The surface that this minibinder covers is a patch of strands bordered by loops and short helices, with exposed hydrophobic side chains in the middle and several lysines and arginines around the rim. It belongs to a deazaflavin-dependent oxidoreductase of the nitroreductase family, from Actinomycetes. All complexes here are computer models, and every binding outcome is a prediction drawn from them, with nothing measured.

Target sequence: MTNTQQPERQPGQQPAPQPSRFRRSVQPKLMKLANVPMRQVLALPVPTPLGSRLMLAHIVGRRTGKHYKQPISYVRDGDVLLTPGGGKWKLNLDPATPVRLRIRGHDHVASPELVRDQAEVTRLLAVMSAANPALQRFVPLPKDPDGSPDQKALAQAIRYGFCIVRWHLEDPAAA

Starting binder, 73 residues: SAAEILSQAALDVFENGDTKGFIEVLKNPKLRKIYEKAAKELFPDEDEDEDEQEKLGKIAYLLEKNALEVAKQ

Here is the predicted structure of the unmutated complex.
Amino acid sequence: MTNTQQPERQPGQQPAPQPSRFRRSVQPKLMKLANVPMRQVLALPVPTPLGSRLMLAHIVGRRTGKHYKQPISYVRDGDVLLTPGGGKWKLNLDPATPVRLRIRGHDHVASPELVRDQAEVTRLLAVMSAANPALQRFVPLPKDPDGSPDQKALAQAIRYGFCIVRWHLEDPAAA
Amino acid sequence: SAAEILSQAALDVFENGDTKGFIEVLKNPKLRKIYEKAAKELFPDEDEDEDEQEKLGKIAYLLEKNALEVAKQ
């Protein structure tokens, strides 16, 4: 019962794109799958501030020049923000080009750093897991008994494009 | 409340990639209309090369935004 992990979740540099379920599951097709039993409303907390966990990145496609908005997860680590792997949107990032991030309704500017150094990635994964355990679904790696990621598996993931984006905010106090 | 339904559906998508709550939201015509309006305003262009993680991120974002908007009522 415990192994319901998402299908293959790789850092945003997948060698071959997986066929997208959403291309085949356009909104009307999701409605037809609605034979799933209706869930009852649970007594949940007042609307959770998912905005403290999810921000909107203004991305410019490196090949097309098209501007689009991509919701991405983040955690705060001092004066920087950290975004785990996953998503092809990272392929459009250039460390020399600041990115507009909309965080909890306000616009910010940050310079992306794609962190691939294995020791630093390991450290940042621990920081992110402590801040939000749900982010582990973006890092589908085997773990050692102490909960840290298996280092051979991590090295291979980094070789195939896994990275953590560290966002250097222009004005960290404002974010 | 509708805000609680939307917020739980957003968390299910964000934390687990679970779209069951999202599907239930789409069955409610009022909630579906709110969702579709926000989607057109925020994400008017479809990115056909978008992967599944990116699509789930948009769904979670839209559900949470709509939960906050409904809660203002």

In the starting model, binder F14 in helix 1 rests against target L50, R53, L54 and S73. Binder F43, in a loop, and Y61, in helix 4, both meet target L56 and P71, while binder D49, D51 and E54 form hydrogen bonds around target K88. Each candidate makes one change to the template, the best design so far, and is compared with it.

## Candidate 1: E50->R

The E50->R variant is weighed against the template, and its predicted binding is worse. Binder E50 lies in an acidic loop and only grazes target Q70. With arginine there, the model cannot place the binder reliably. Reversing a charge may be unfavorable in a loop that approaches target K88, though the slight original contact explains little.

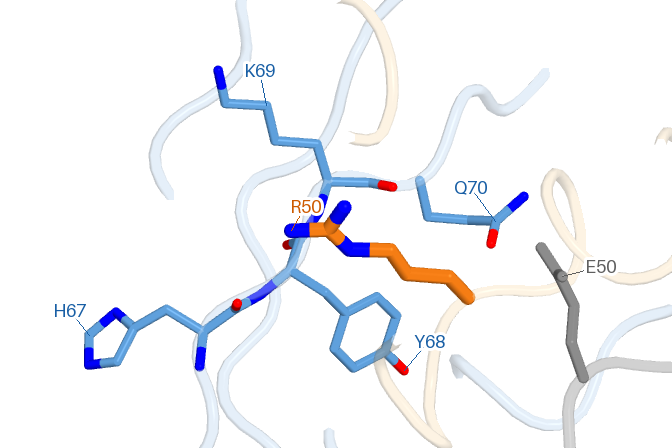
Binder E50->R near target Y68, K69 and Q70, with the old side chain gray, the new one orange and target residues blue. Here and below, any dashes link polar atoms that lie close in one sampled model; the discussion ignores those that don't recur across predictions.

## Candidate 2: E64->K

If the binder takes on E64->K, its engagement with the target will likely be impaired. The glutamate, in helix 4, lies against target L50, and the lysine variant has no dependable binding position. Both side chains have a nonpolar stem that could touch a leucine, which suggests that the charged tip matters.

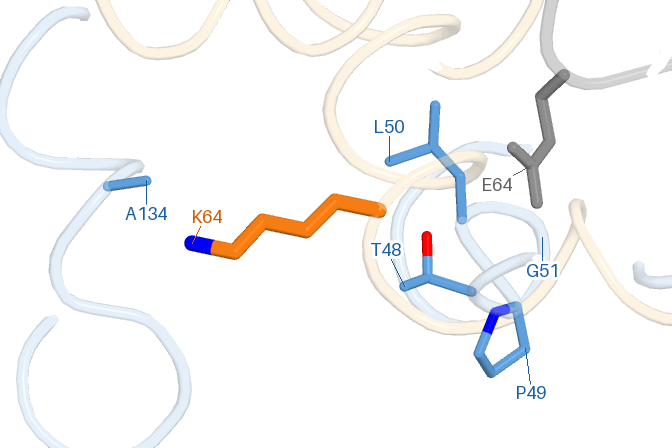
Binder E64->K beside target T48, P49 and L50.

## Candidate 3: E48->W

E48->W likely disfavors complex formation. This loop glutamate has no lasting contact with the target, yet placement of the binder becomes uncertain once it is replaced. No lost contact accounts for that. A large aromatic ring may disturb the shape of the acidic loop, or the missing charge may matter.

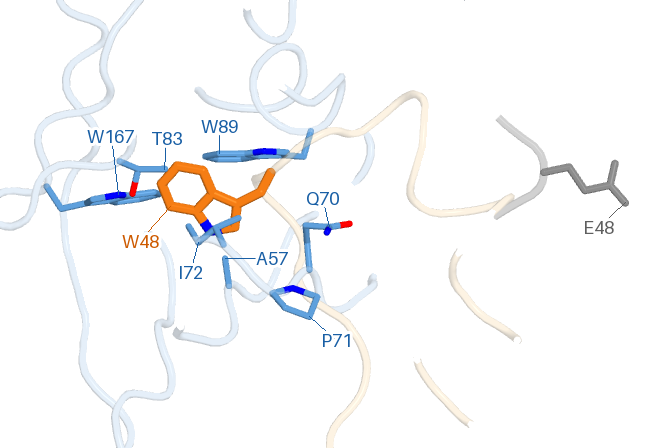
Binder E48->W with target Q70, P71, I72 and W89.

## Candidate 4: Q8->W

Predicted binding after Q8->W is about the same. Binder Q8, in helix 1, makes no steady contact. The tryptophan brushes target F22, with the binder docked differently. A large hydrophobic group generally pays off when it is buried, and this glancing touch seems too little. The template keeps Q8.

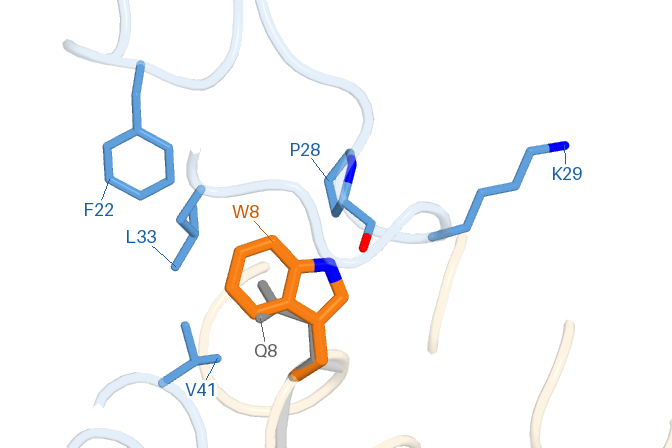
Binder Q8->W with target F22, P28 and K29.

## Candidate 5: I5->V

Compared with the template, the I5->V variant is predicted to bind about equally well. Neither side chain at this helix 1 position holds a contact with the target, and valine is simply isoleucine with one carbon fewer. The modeled binding position differs, but with no evident benefit, so I5 stays.

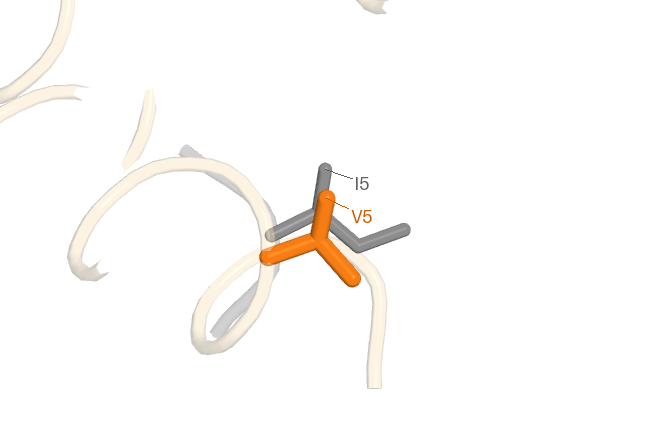
Binder I5->V, with no target residue close enough to be drawn.

## Candidate 6: A60->Y

With A60->Y, the binder is expected to engage the target less well. The alanine in helix 4 lightly touches target L50 and L54, whereas the tyrosine variant yields no trustworthy arrangement. Leucines can be good partners for an aromatic ring, but there may be too little room for one here.

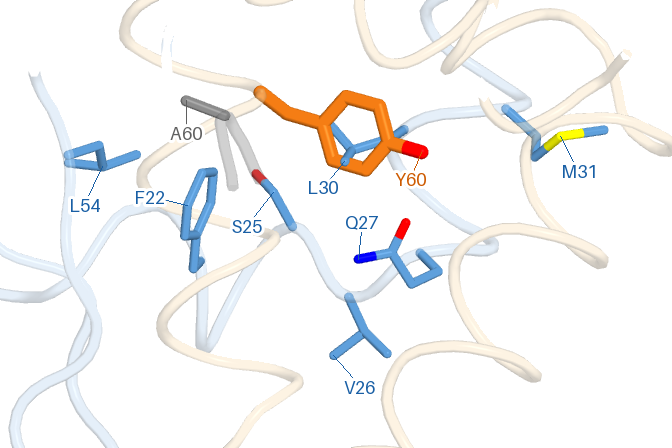
Binder A60->Y with target L30, M31 and L54.

## Candidate 7: K27->M

K27->M is predicted to work against complex formation. Binder K27 sits in helix 2 without any persistent target contact, and the methionine variant cannot be positioned with confidence. The change removes a positive charge, but the contacts do not explain the result.

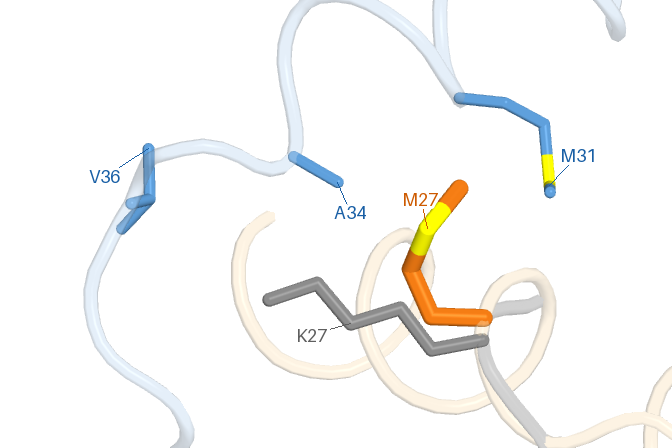
Binder K27->M with target M31, A34 and V36.

## Candidate 8: Q53->D

Computed binding after Q53->D is essentially unchanged. The glutamine, in helix 4, leans on target F138. The aspartate instead forms a salt bridge with target R137, in a different docking arrangement. Exposed charges give up favorable interactions with water when they pair, so the new bridge may only offset what is lost. Q53 is retained.

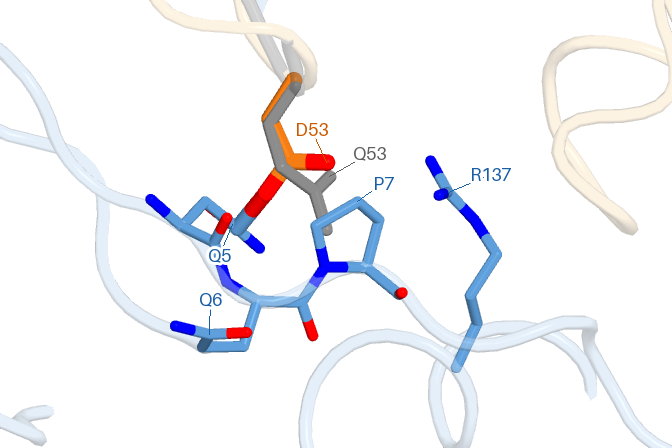
Binder Q53->D with target R137, Q5, Q6 and P7.

## Candidate 9: K65->L

Set against the template, the K65->L variant is predicted to bind better. Neither the lysine nor the leucine at this helix 4 position contacts the target steadily, so no direct interaction explains the gain. The binder does dock differently. Leucine favors helices and may steady this one, though that is conjecture. L65 enters the template.

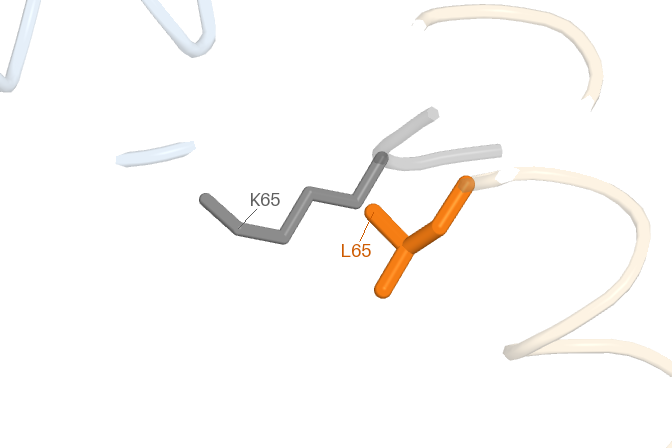
Binder K65->L, with no target residue near enough to be shown.

## Candidate 10: E54->D

If the binder adopts E54->D, its engagement with the target will likely be enhanced. Binder E54, in helix 4, rests against target Q70, G87, K88 and W89. It hydrogen bonds to the backbone of K88 and W89, and through its own backbone to Q70. The shorter aspartate keeps the bonds to Q70 and K88 and still touches Q70 and G87, but gives up the rest.

The binder also shifts, bringing its L42 against target L42, its D47 against target Y68 and its E48 against target G61. A shorter acid may hold the same anchor while letting other parts settle closer. D54 is carried forward alongside L65.

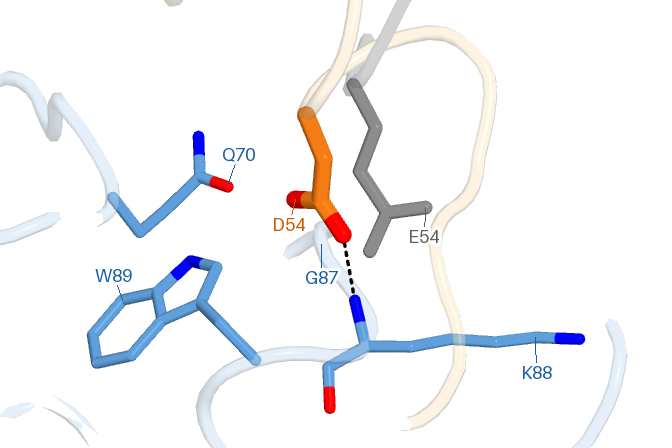
Binder E54->D among target Q70, G87, K88 and W89.

## Candidate 11: L65->Q

L65->Q likely disfavors complex formation, and by a large margin. In the current template, binder L65 touches target L42, a contact that glutamine does not keep. As the binder shifts, its own L42 also parts from target L42, and its E48 loses hydrogen bonds to the backbone of target R62 and R63. Since leucine outperforms both lysine and glutamine, nonpolar character seems useful here, perhaps by supporting the wider arrangement.

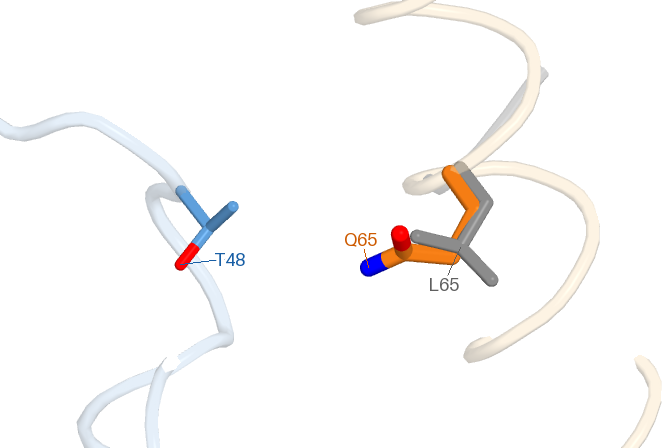
Binder L65->Q near target T48.

## Candidate 12: E64->M

Predicted binding after E64->M is far weaker. Binder E64 now hydrogen bonds to target T48 and lies along T48, P49 and L50. With methionine, the model finds no reliable placement. Methionine has similar reach but is a poor hydrogen bond acceptor, so the carboxylate is probably what this loop needs, as the lysine result also suggests.

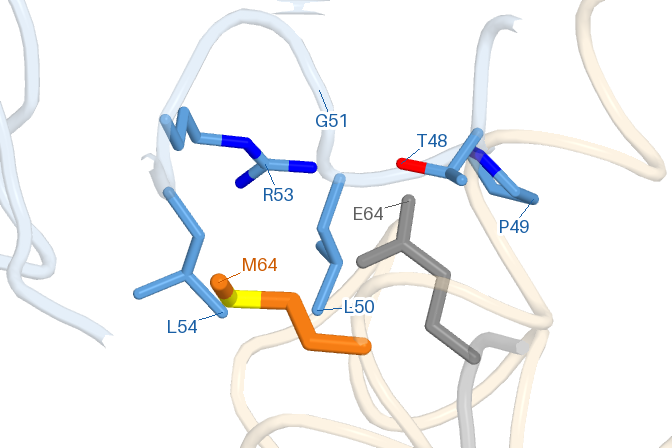
Binder E64->M beside target T48, P49 and L50.

## Candidate 13: K58->I

The K58->I variant is judged against the template, and its predicted binding is much worse. Binder K58, in helix 4, lies against target P71, and the isoleucine variant has no well-defined position on the target. Lysine's flexible chain can cover a proline ring while leaving its charge in water. The shorter, branched isoleucine may be unable to match that fit.

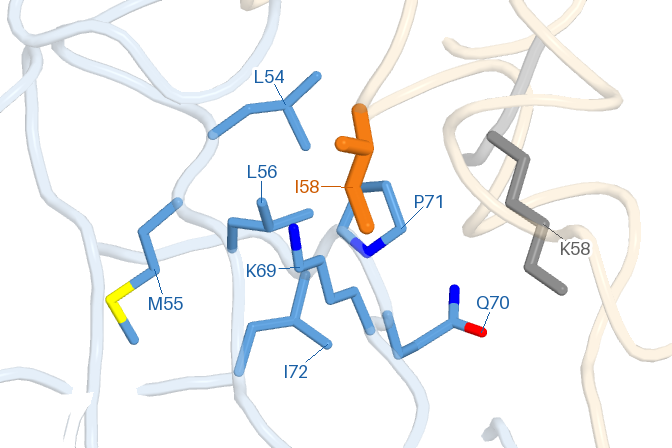
Binder K58->I with target L56, K69 and P71.

## Candidate 14: G57->L

Should the binder take on G57->L, its engagement with the target is expected to improve. The glycine, in helix 4, only skims target P71. With the binder docked differently, leucine nestles against target L54, P71, I72 and F138. It plausibly fills a hydrophobic hollow that glycine leaves empty, and it also suits a helix better. L57 joins D54 and L65 in the template.

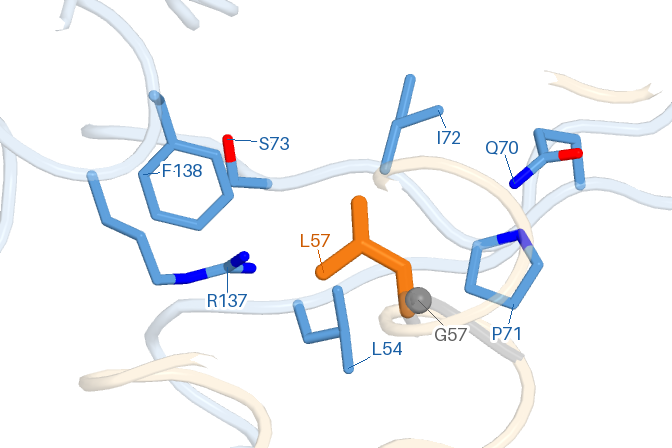
Binder G57->L among target L54, P71, I72 and F138.

## Candidate 15: E64->M

E64->M, made this time with L57 present, is predicted to disfavor complex formation strongly. The template's glutamate still hydrogen bonds to target T48 and touches T48 and L50, and methionine again leaves the binder's placement unresolved. The added hydrophobic contact at position 57 apparently cannot make up for losing this polar group.

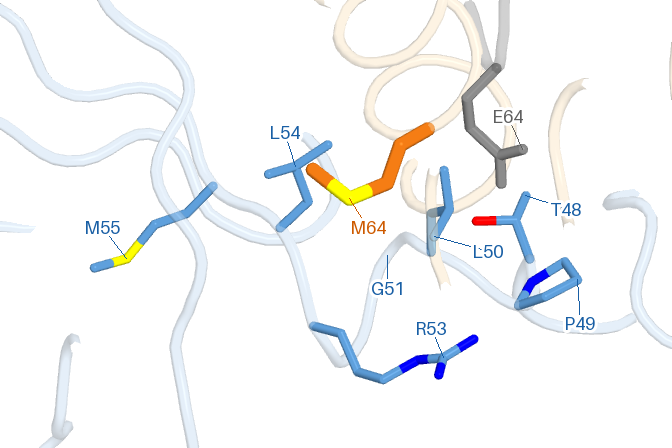
Binder E64->M near target T48, L50 and G51.

## Candidate 16: E64->I

Modeled binding after E64->I is much weaker. Isoleucine cannot reproduce the glutamate's hydrogen bond to target T48, and no convincing complex emerges, even though target L50 offers a hydrophobic neighbor. Lysine, methionine and isoleucine differ in charge and shape, but all lack the carboxylate, which is the simplest explanation for their shared outcome.

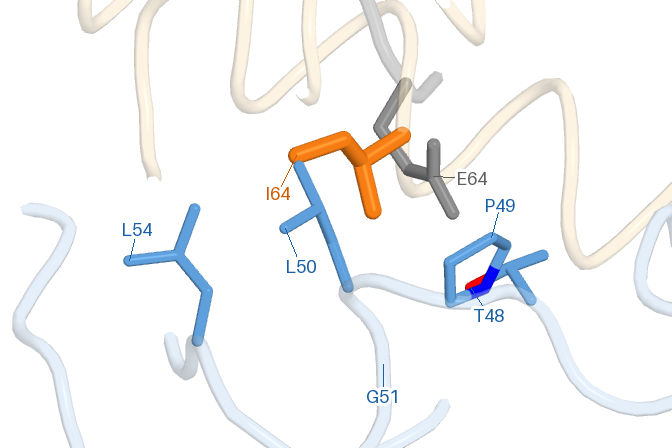
Binder E64->I beside target T48, P49 and L50.

## The resulting design and its interface

The best design overall is candidate 14, which carries E54->D, G57->L and K65->L. It is predicted to bind far better than the starting binder, and its interface is modeled with confidence.

Final sequence: SAAEILSQAALDVFENGDTKGFIEVLKNPKLRKIYEKAAKELFPDEDEDEDEQDKLLKIAYLLELNALEVAKQ

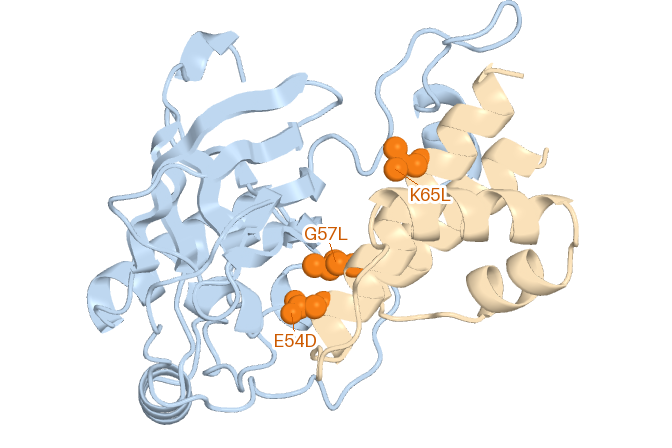
The whole final complex, with the target pale blue, the binder pale orange and the side chains that differ from the start as orange spheres.

The predictions favor a hydrophobic center over target L54, L56, P71, I72 and F138. Binder L57 fills part of it, accompanied by the aromatic F14, F43 and Y61, which are never varied here. Target P71 appears to prefer a long, flexible side chain at binder position 58. Leucine is favored at 65, although it is not among the final model's main contacts.

Around the rim, the models favor well-placed acids. Binder E64 hydrogen bonds to target T48, and the short D54 to target Q70 and W89. Binder E15 and D49 form salt bridges with target R53 and K88. Binder position 53 can meet target R137 with either glutamine or aspartate.

The predictions argue against replacing E64 with a basic or hydrophobic residue, placing a bulky ring at 60, using isoleucine at 58, or making 65 polar. They also favor keeping binder K27 and the loop acids E48 and E50, even though these start with little or no contact. Added hydrophobic bulk looks most useful where the target offers it a hollow to fill.